Binder design against a bacterial gamma-butyrobetaine hydroxylase-like protein

The target was a bacterial gamma-butyrobetaine hydroxylase-like N-terminal domain-containing protein.

Target sequence: MKSIMLFESELAIDWGANKTTTISYVRLRELCPCAMCSGETDALGNTYGGKKETPKKNLIITQYKGVGHYGLQFFFSDGHKDGIYTFELLKTL

Starting minibinder: SNMILRLAPDVRMKAQQSDYVLLIKAYAIRMARKEVERMGLSRRNRRRGERLIERIERTFERAQRASGEEMMRFIDEATDIMRELNRVIENN

Every structure and every change in binding described here was predicted by computation, not measured.

The first swap, Ala26→Val, was predicted to be neutral. Ala26, in the binder's second helix, only grazed target Thr20 and Thr22, and the larger valine did the same. Elsewhere, binder Tyr20 gained contact with target Met5 but lost its hydrogen bond to target Asp14, while binder Lys14 left target Phe7 and binder Asp10 no longer lay near target Glu8. The starting design remained the current lead.

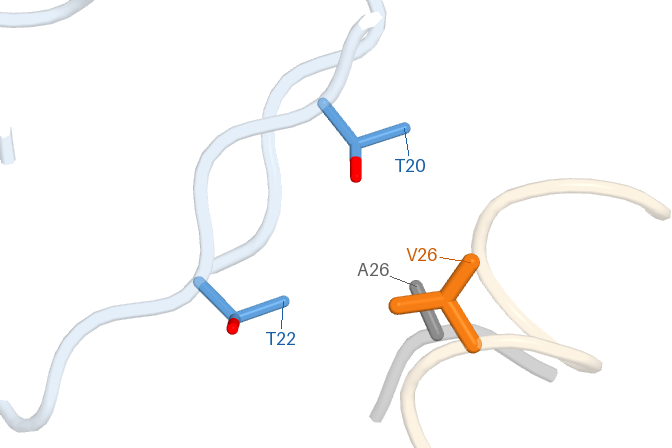
Ala26→Val, with the old side chain in gray, the new one in orange, and target Thr20 and Thr22 in blue. Each close-up shows one of several predicted models, with close polar atoms joined by dashes; the discussion ignores those that don't recur across predictions.

Leu22→Ile also left predicted binding about the same. The leucine, in helix 2, rested against target Thr20, whereas isoleucine lightly brushed target Asp14, Asn18 and Thr20. The exact shape of this hydrophobic side chain seemed to matter little, and the swap was not kept.

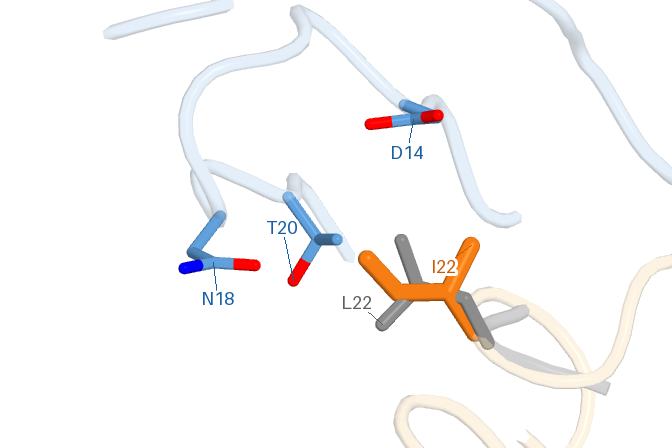
Leu22→Ile beside target Asp14, Asn18 and Thr20.

Leu22→Ile/Ala26→Ile/Lys34→Glu was a far poorer predicted binder, with no reliable bound arrangement. In the lead, Lys34 of helix 2 formed a salt bridge with target Glu10, so glutamate probably turned attraction into repulsion. The swap at 22 had been tolerated alone, but isoleucine at 26 might also have crowded target Thr20 and Thr22.

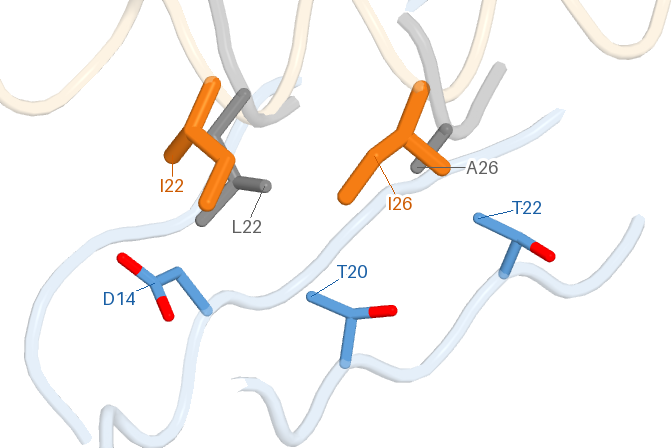
Leu22→Ile and Ala26→Ile with target Asp14, Thr20 and Thr22.

Tyr27→Phe was predicted to be strongly deleterious. Tyr27, in helix 2, had lain against target Phe7 and Glu10, and without its hydroxyl group the binder could not be placed with confidence. That suggested a polar role for the hydroxyl, although no hydrogen bond was identified that would explain the result.

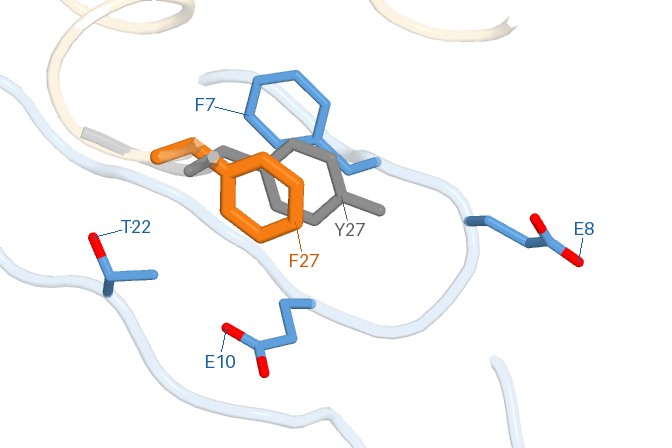
Tyr27→Phe among target Phe7, Glu8, Glu10 and Thr22.

Lys14→Arg/Leu23→Arg/Arg30→Lys gave a much poorer predicted binder whose position on the target was uncertain. Leu23, in helix 2, had nestled against two target strands, at Ser3 to Met5 and Ala12 to Asp14, where a long, charged arginine would probably be costly to bury. The other swaps preserved charge, but might have disturbed the hydrogen bond from binder Lys14 to the backbone of target Leu6 and the salt bridge from binder Arg30 to target Glu10.

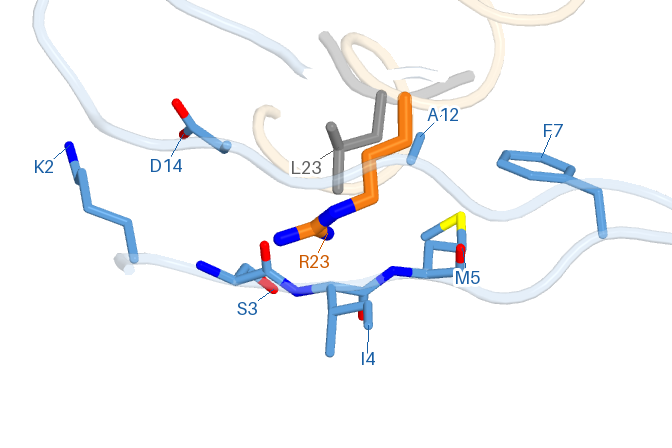
Leu23→Arg, laid onto the lead's pose, near target Ser3, Ile4, Met5, Ala12 and Asp14.

For Met31→Phe, the prediction was strongly deleterious. Met31, in helix 2, had leaned on target Glu10, and the variant yielded no dependable complex. A rigid ring may have fitted badly where flexible methionine shared that glutamate with binder Tyr27, Arg30 and Lys34.

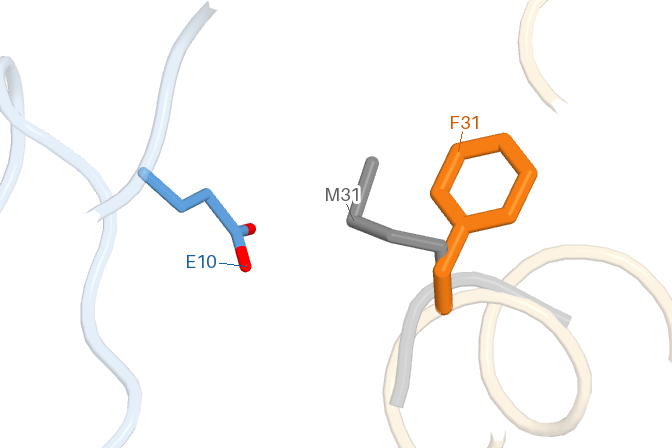
Met31→Phe next to target Glu10.

Lys14→Ala/Gln16→Leu/Glu57→Arg was a poorer predicted binder, again without a trustworthy placement. Lys14, in helix 1, had touched target Phe7 as well as bonding to the target backbone, whereas Gln16 in the same helix and Glu57 in helix 3 had no lasting target contact. Alanine could not make that side-chain bond, but indirect effects of the other swaps could not be excluded.

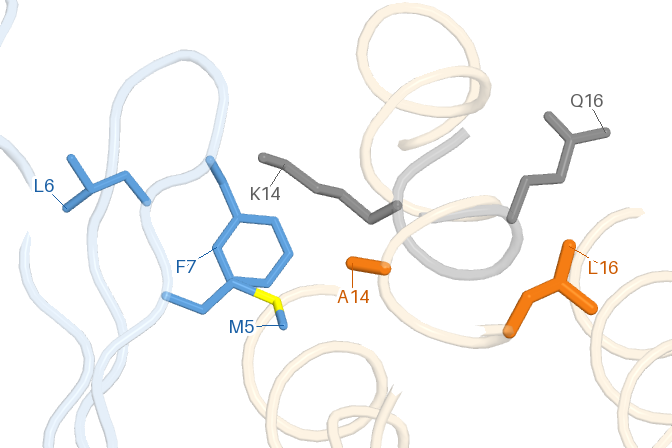
Lys14→Ala and Gln16→Leu, superimposed on the lead's pose, with target Met5, Leu6 and Phe7.

Lys14→Ala/Tyr20→Asn/Ala26→Val was a better predicted binder. In the loop before helix 2, Tyr20 had lain against target Ser3 and Asp14 and hydrogen-bonded only to the aspartate; the compact asparagine bonded to both. Ala14 kept contact with target Phe7 without the backbone bond, showing that bond to be dispensable here, and Val26 merely skimmed the two target threonines. Binder Ser18 gained contact with target Met5, binder Leu23 traded target Ser3 for Thr20, and binder Ile24 left target Phe7.

An amide suited to two polar strand residues was a plausible source of the gain, especially as Val26 had been neutral alone, but no variant isolated Asn20. All three swaps were carried forward as the current lead.

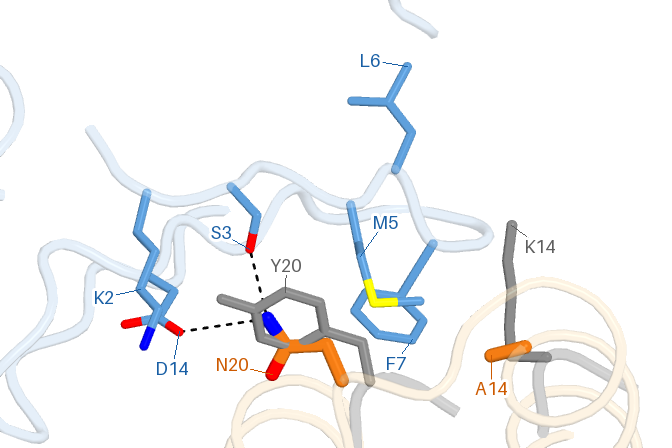
Tyr20→Asn and Lys14→Ala with target Ser3, Met5, Leu6, Phe7 and Asp14.

Ala14→Thr/Asn20→His/Leu22→Thr was predicted to be highly deleterious. Binder residue 14 shifted from target Phe7 to Met5, and binder residue 22 from target Thr20 to Asp14. His20 also settled against target Met5 and made neither of the asparagine's hydrogen bonds. Binder Ser18 and Leu23 lost their recently gained contacts too. The missing bonds offered a reasonable explanation, though any of the swaps could have contributed.

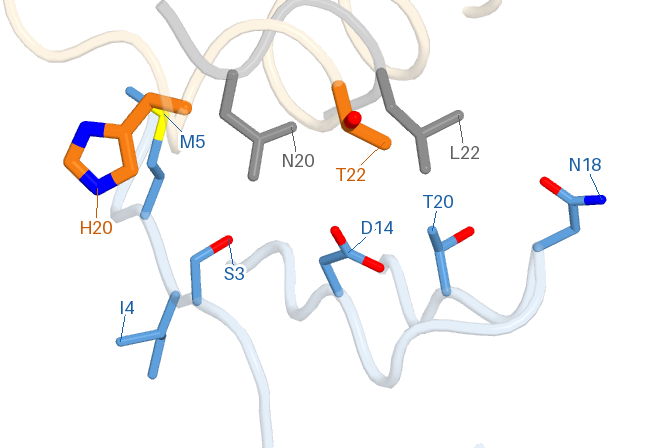
Asn20→His and Leu22→Thr near target Ser3, Met5, Asp14 and Thr20.

Arg6→Gln was neither a better nor a poorer predicted binder. In the current lead, Arg6 of helix 1 formed a salt bridge with Glu8 in a target loop, while glutamine found no steady partner. The bridge apparently added little, as is common for ion pairs exposed to water. The lead kept its arginine.

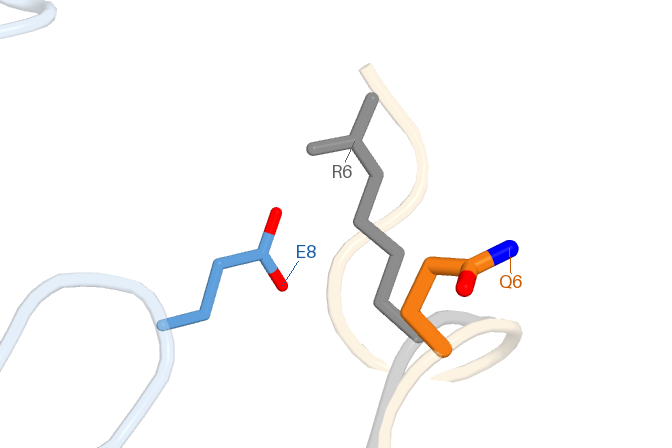
Arg6→Gln and target Glu8.

With Leu22→Ser/Leu23→Tyr/Ile24→Thr, the design became a far poorer predicted binder and had no well-defined pose. These three hydrophobic residues had covered target Thr20, the two-strand patch and Met5, respectively. Serine and threonine offered less nonpolar surface, and tyrosine may have been too bulky for the leucine's place.

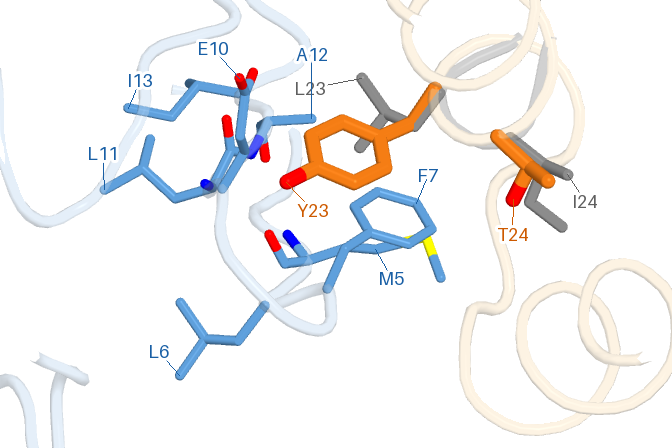
Leu23→Tyr and Ile24→Thr, overlaid on the lead's pose, with target Met5, Phe7, Ala12 and Ile13.

Asn20→Gln/Leu23→Tyr/Tyr27→Ser was likewise predicted to be severely deleterious. With no credible complex, only the old contacts offered clues. The longer glutamine might have overshot target Ser3 and Asp14, tyrosine again added bulk over the strands, and serine removed the ring that had met target Phe7 and Glu10.

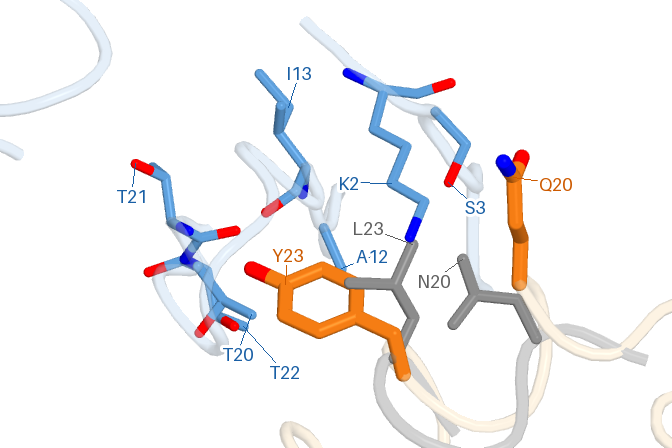
Leu23→Tyr and Asn20→Gln, placed in the lead's pose, near target Ser3, Ala12, Ile13 and Thr20.

Ser18→Ile/Leu23→Ile/Arg30→Thr produced a much poorer predicted binder that could not be positioned reliably. Arg30, in helix 2, had stretched along target Glu10 and Thr22, and a short, uncharged threonine could not replace its salt bridge. Isoleucine also added bulk at loop position 18, beside target Met5, and moved the branch point at 23. The cause could not be assigned to one swap.

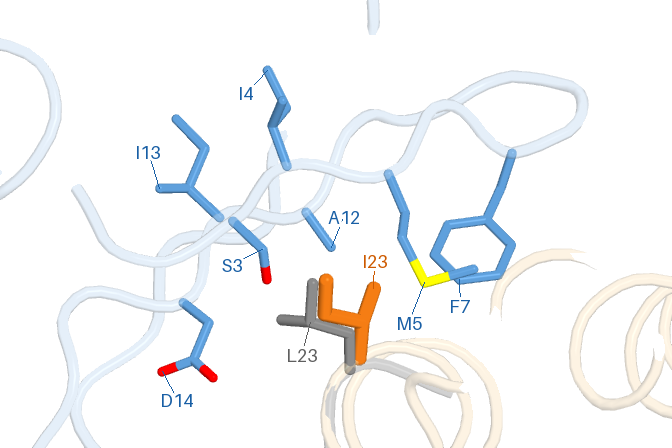
Leu23→Ile, laid onto the lead's pose, with target Ser3 to Met5 and Ala12 to Asp14.

Asp10→Glu was predicted to be beneficial. The aspartate, in binder helix 1, had simply sat near the like charge of target Glu8. One methylene longer, glutamate lay against target Phe7 and Glu8 and hydrogen-bonded to the latter's backbone. The negative charges remained close, so the new contacts with this loop apparently outweighed any repulsion. This variant became the current lead.

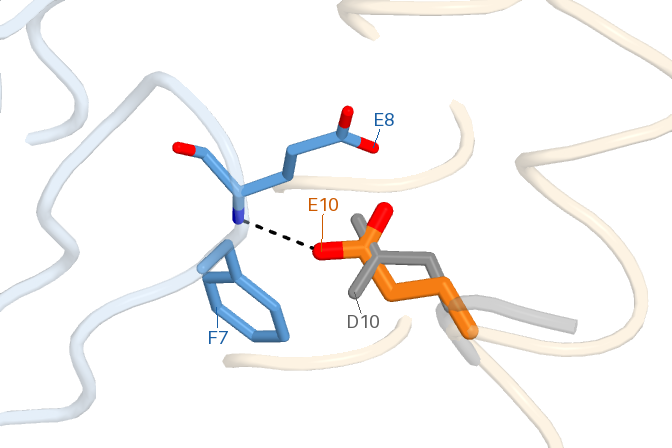
Asp10→Glu beside target Phe7 and Glu8.

Glu10→Leu/Asn20→Phe/Leu23→His was a far poorer predicted binder, and its placement was unresolved. Leucine and phenylalanine side chains could not supply the hydrogen bonds to the target's Glu8 backbone, Ser3 and Asp14, while histidine put a polar ring where leucine had covered the strands. Each swap plausibly mismatched its site.

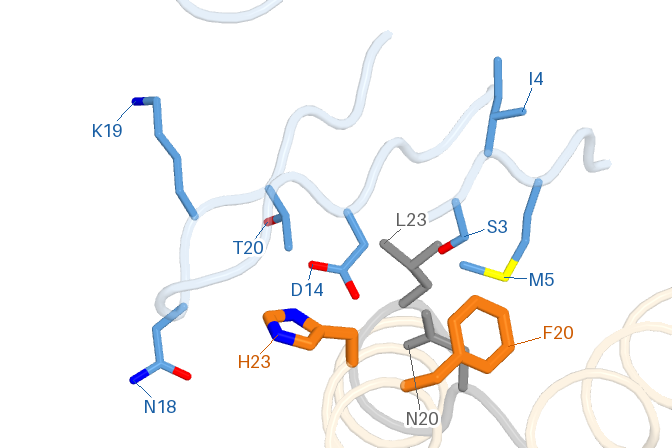
Leu23→His and Asn20→Phe with target Ser3, Met5, Asp14 and Thr20.

Ser18→Trp/Tyr27→Leu/Arg30→Thr was predicted to be strongly deleterious and gave no convincing complex. It removed both an aromatic ring and a salt bridge from around target Glu10, which probably weakened that cluster. Tryptophan might also have been too large for the serine's spot against target Met5.

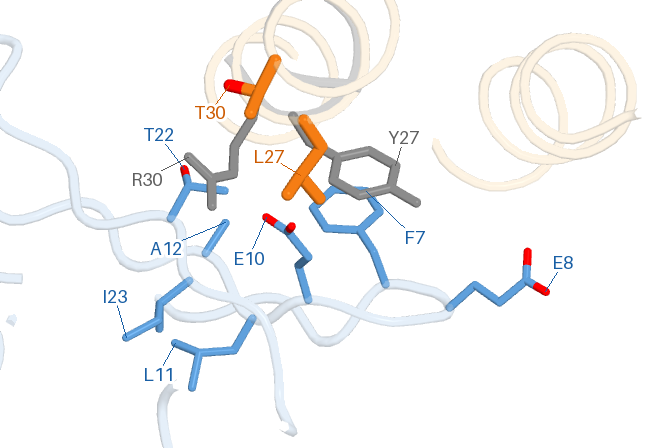
Tyr27→Leu and Arg30→Thr, superimposed on the lead's pose, near target Phe7, Glu10 and Thr22.

Glu10→Gln/Ala14→Ser/Leu23→Lys made a much poorer predicted binder, with no secure pose. Binder Ala14 had only brushed target Met5 and Phe7, and glutamine could in principle still bond to the backbone of target Glu8. A charge in place of the closely packed Leu23 was therefore the likeliest cause, though it was not tested alone.

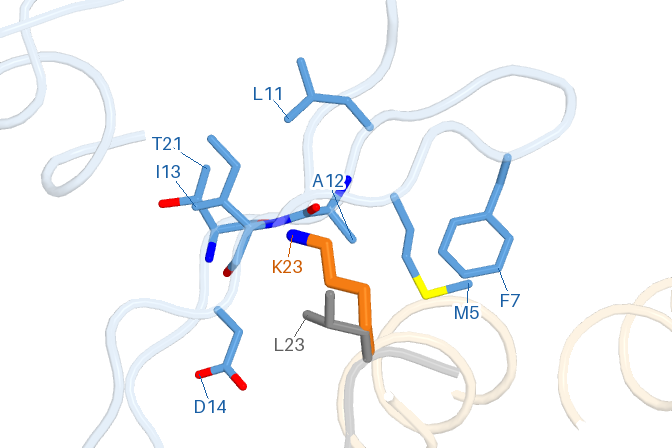
Leu23→Lys, overlaid on the lead's pose, with target Met5, Ala12, Ile13 and Asp14.

The best design overall carried Asp10→Glu/Lys14→Ala/Tyr20→Asn/Ala26→Val. It was a far better predicted binder than the starting design, with a confidently modelled interface.

Final sequence: SNMILRLAPEVRMAAQQSDNVLLIKVYAIRMARKEVERMGLSRRNRRRGERLIERIERTFERAQRASGEEMMRFIDEATDIMRELNRVIENN

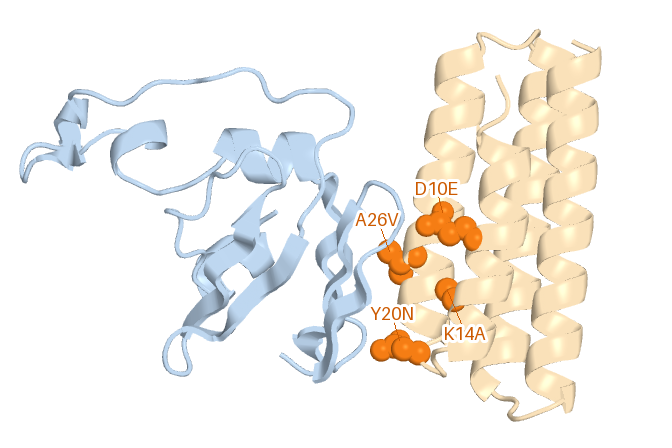
The whole final complex, with the target in pale blue, the binder in pale orange and the side chains that differ from the start as orange spheres.

The predictions favored a binder anchored by helix 2. Leu23 covered the target strands around Met5 and Ala12, flanked by hydrophobic residues at 22 and 24. Tyr27 met target Phe7 and joined flexible Met31 and positively charged Arg30 and Lys34 around target Glu10. Beyond that helix, the favored side chains were polar and of suitable reach: asparagine at binder position 20 for target Ser3 and Asp14, and glutamate at binder position 10 for the backbone of target Glu8. Glutamine at 6, isoleucine at 22 and valine at 26 were each tolerated.

The clearest things to avoid were phenylalanine at binder position 27 or 31, each predicted to be strongly deleterious alone. On the less direct evidence of combined swaps, the predictions also favored keeping leucine at 23 over charged, aromatic or differently branched residues, avoiding larger replacements for Asn20, and preserving the positive charges that faced target Glu10.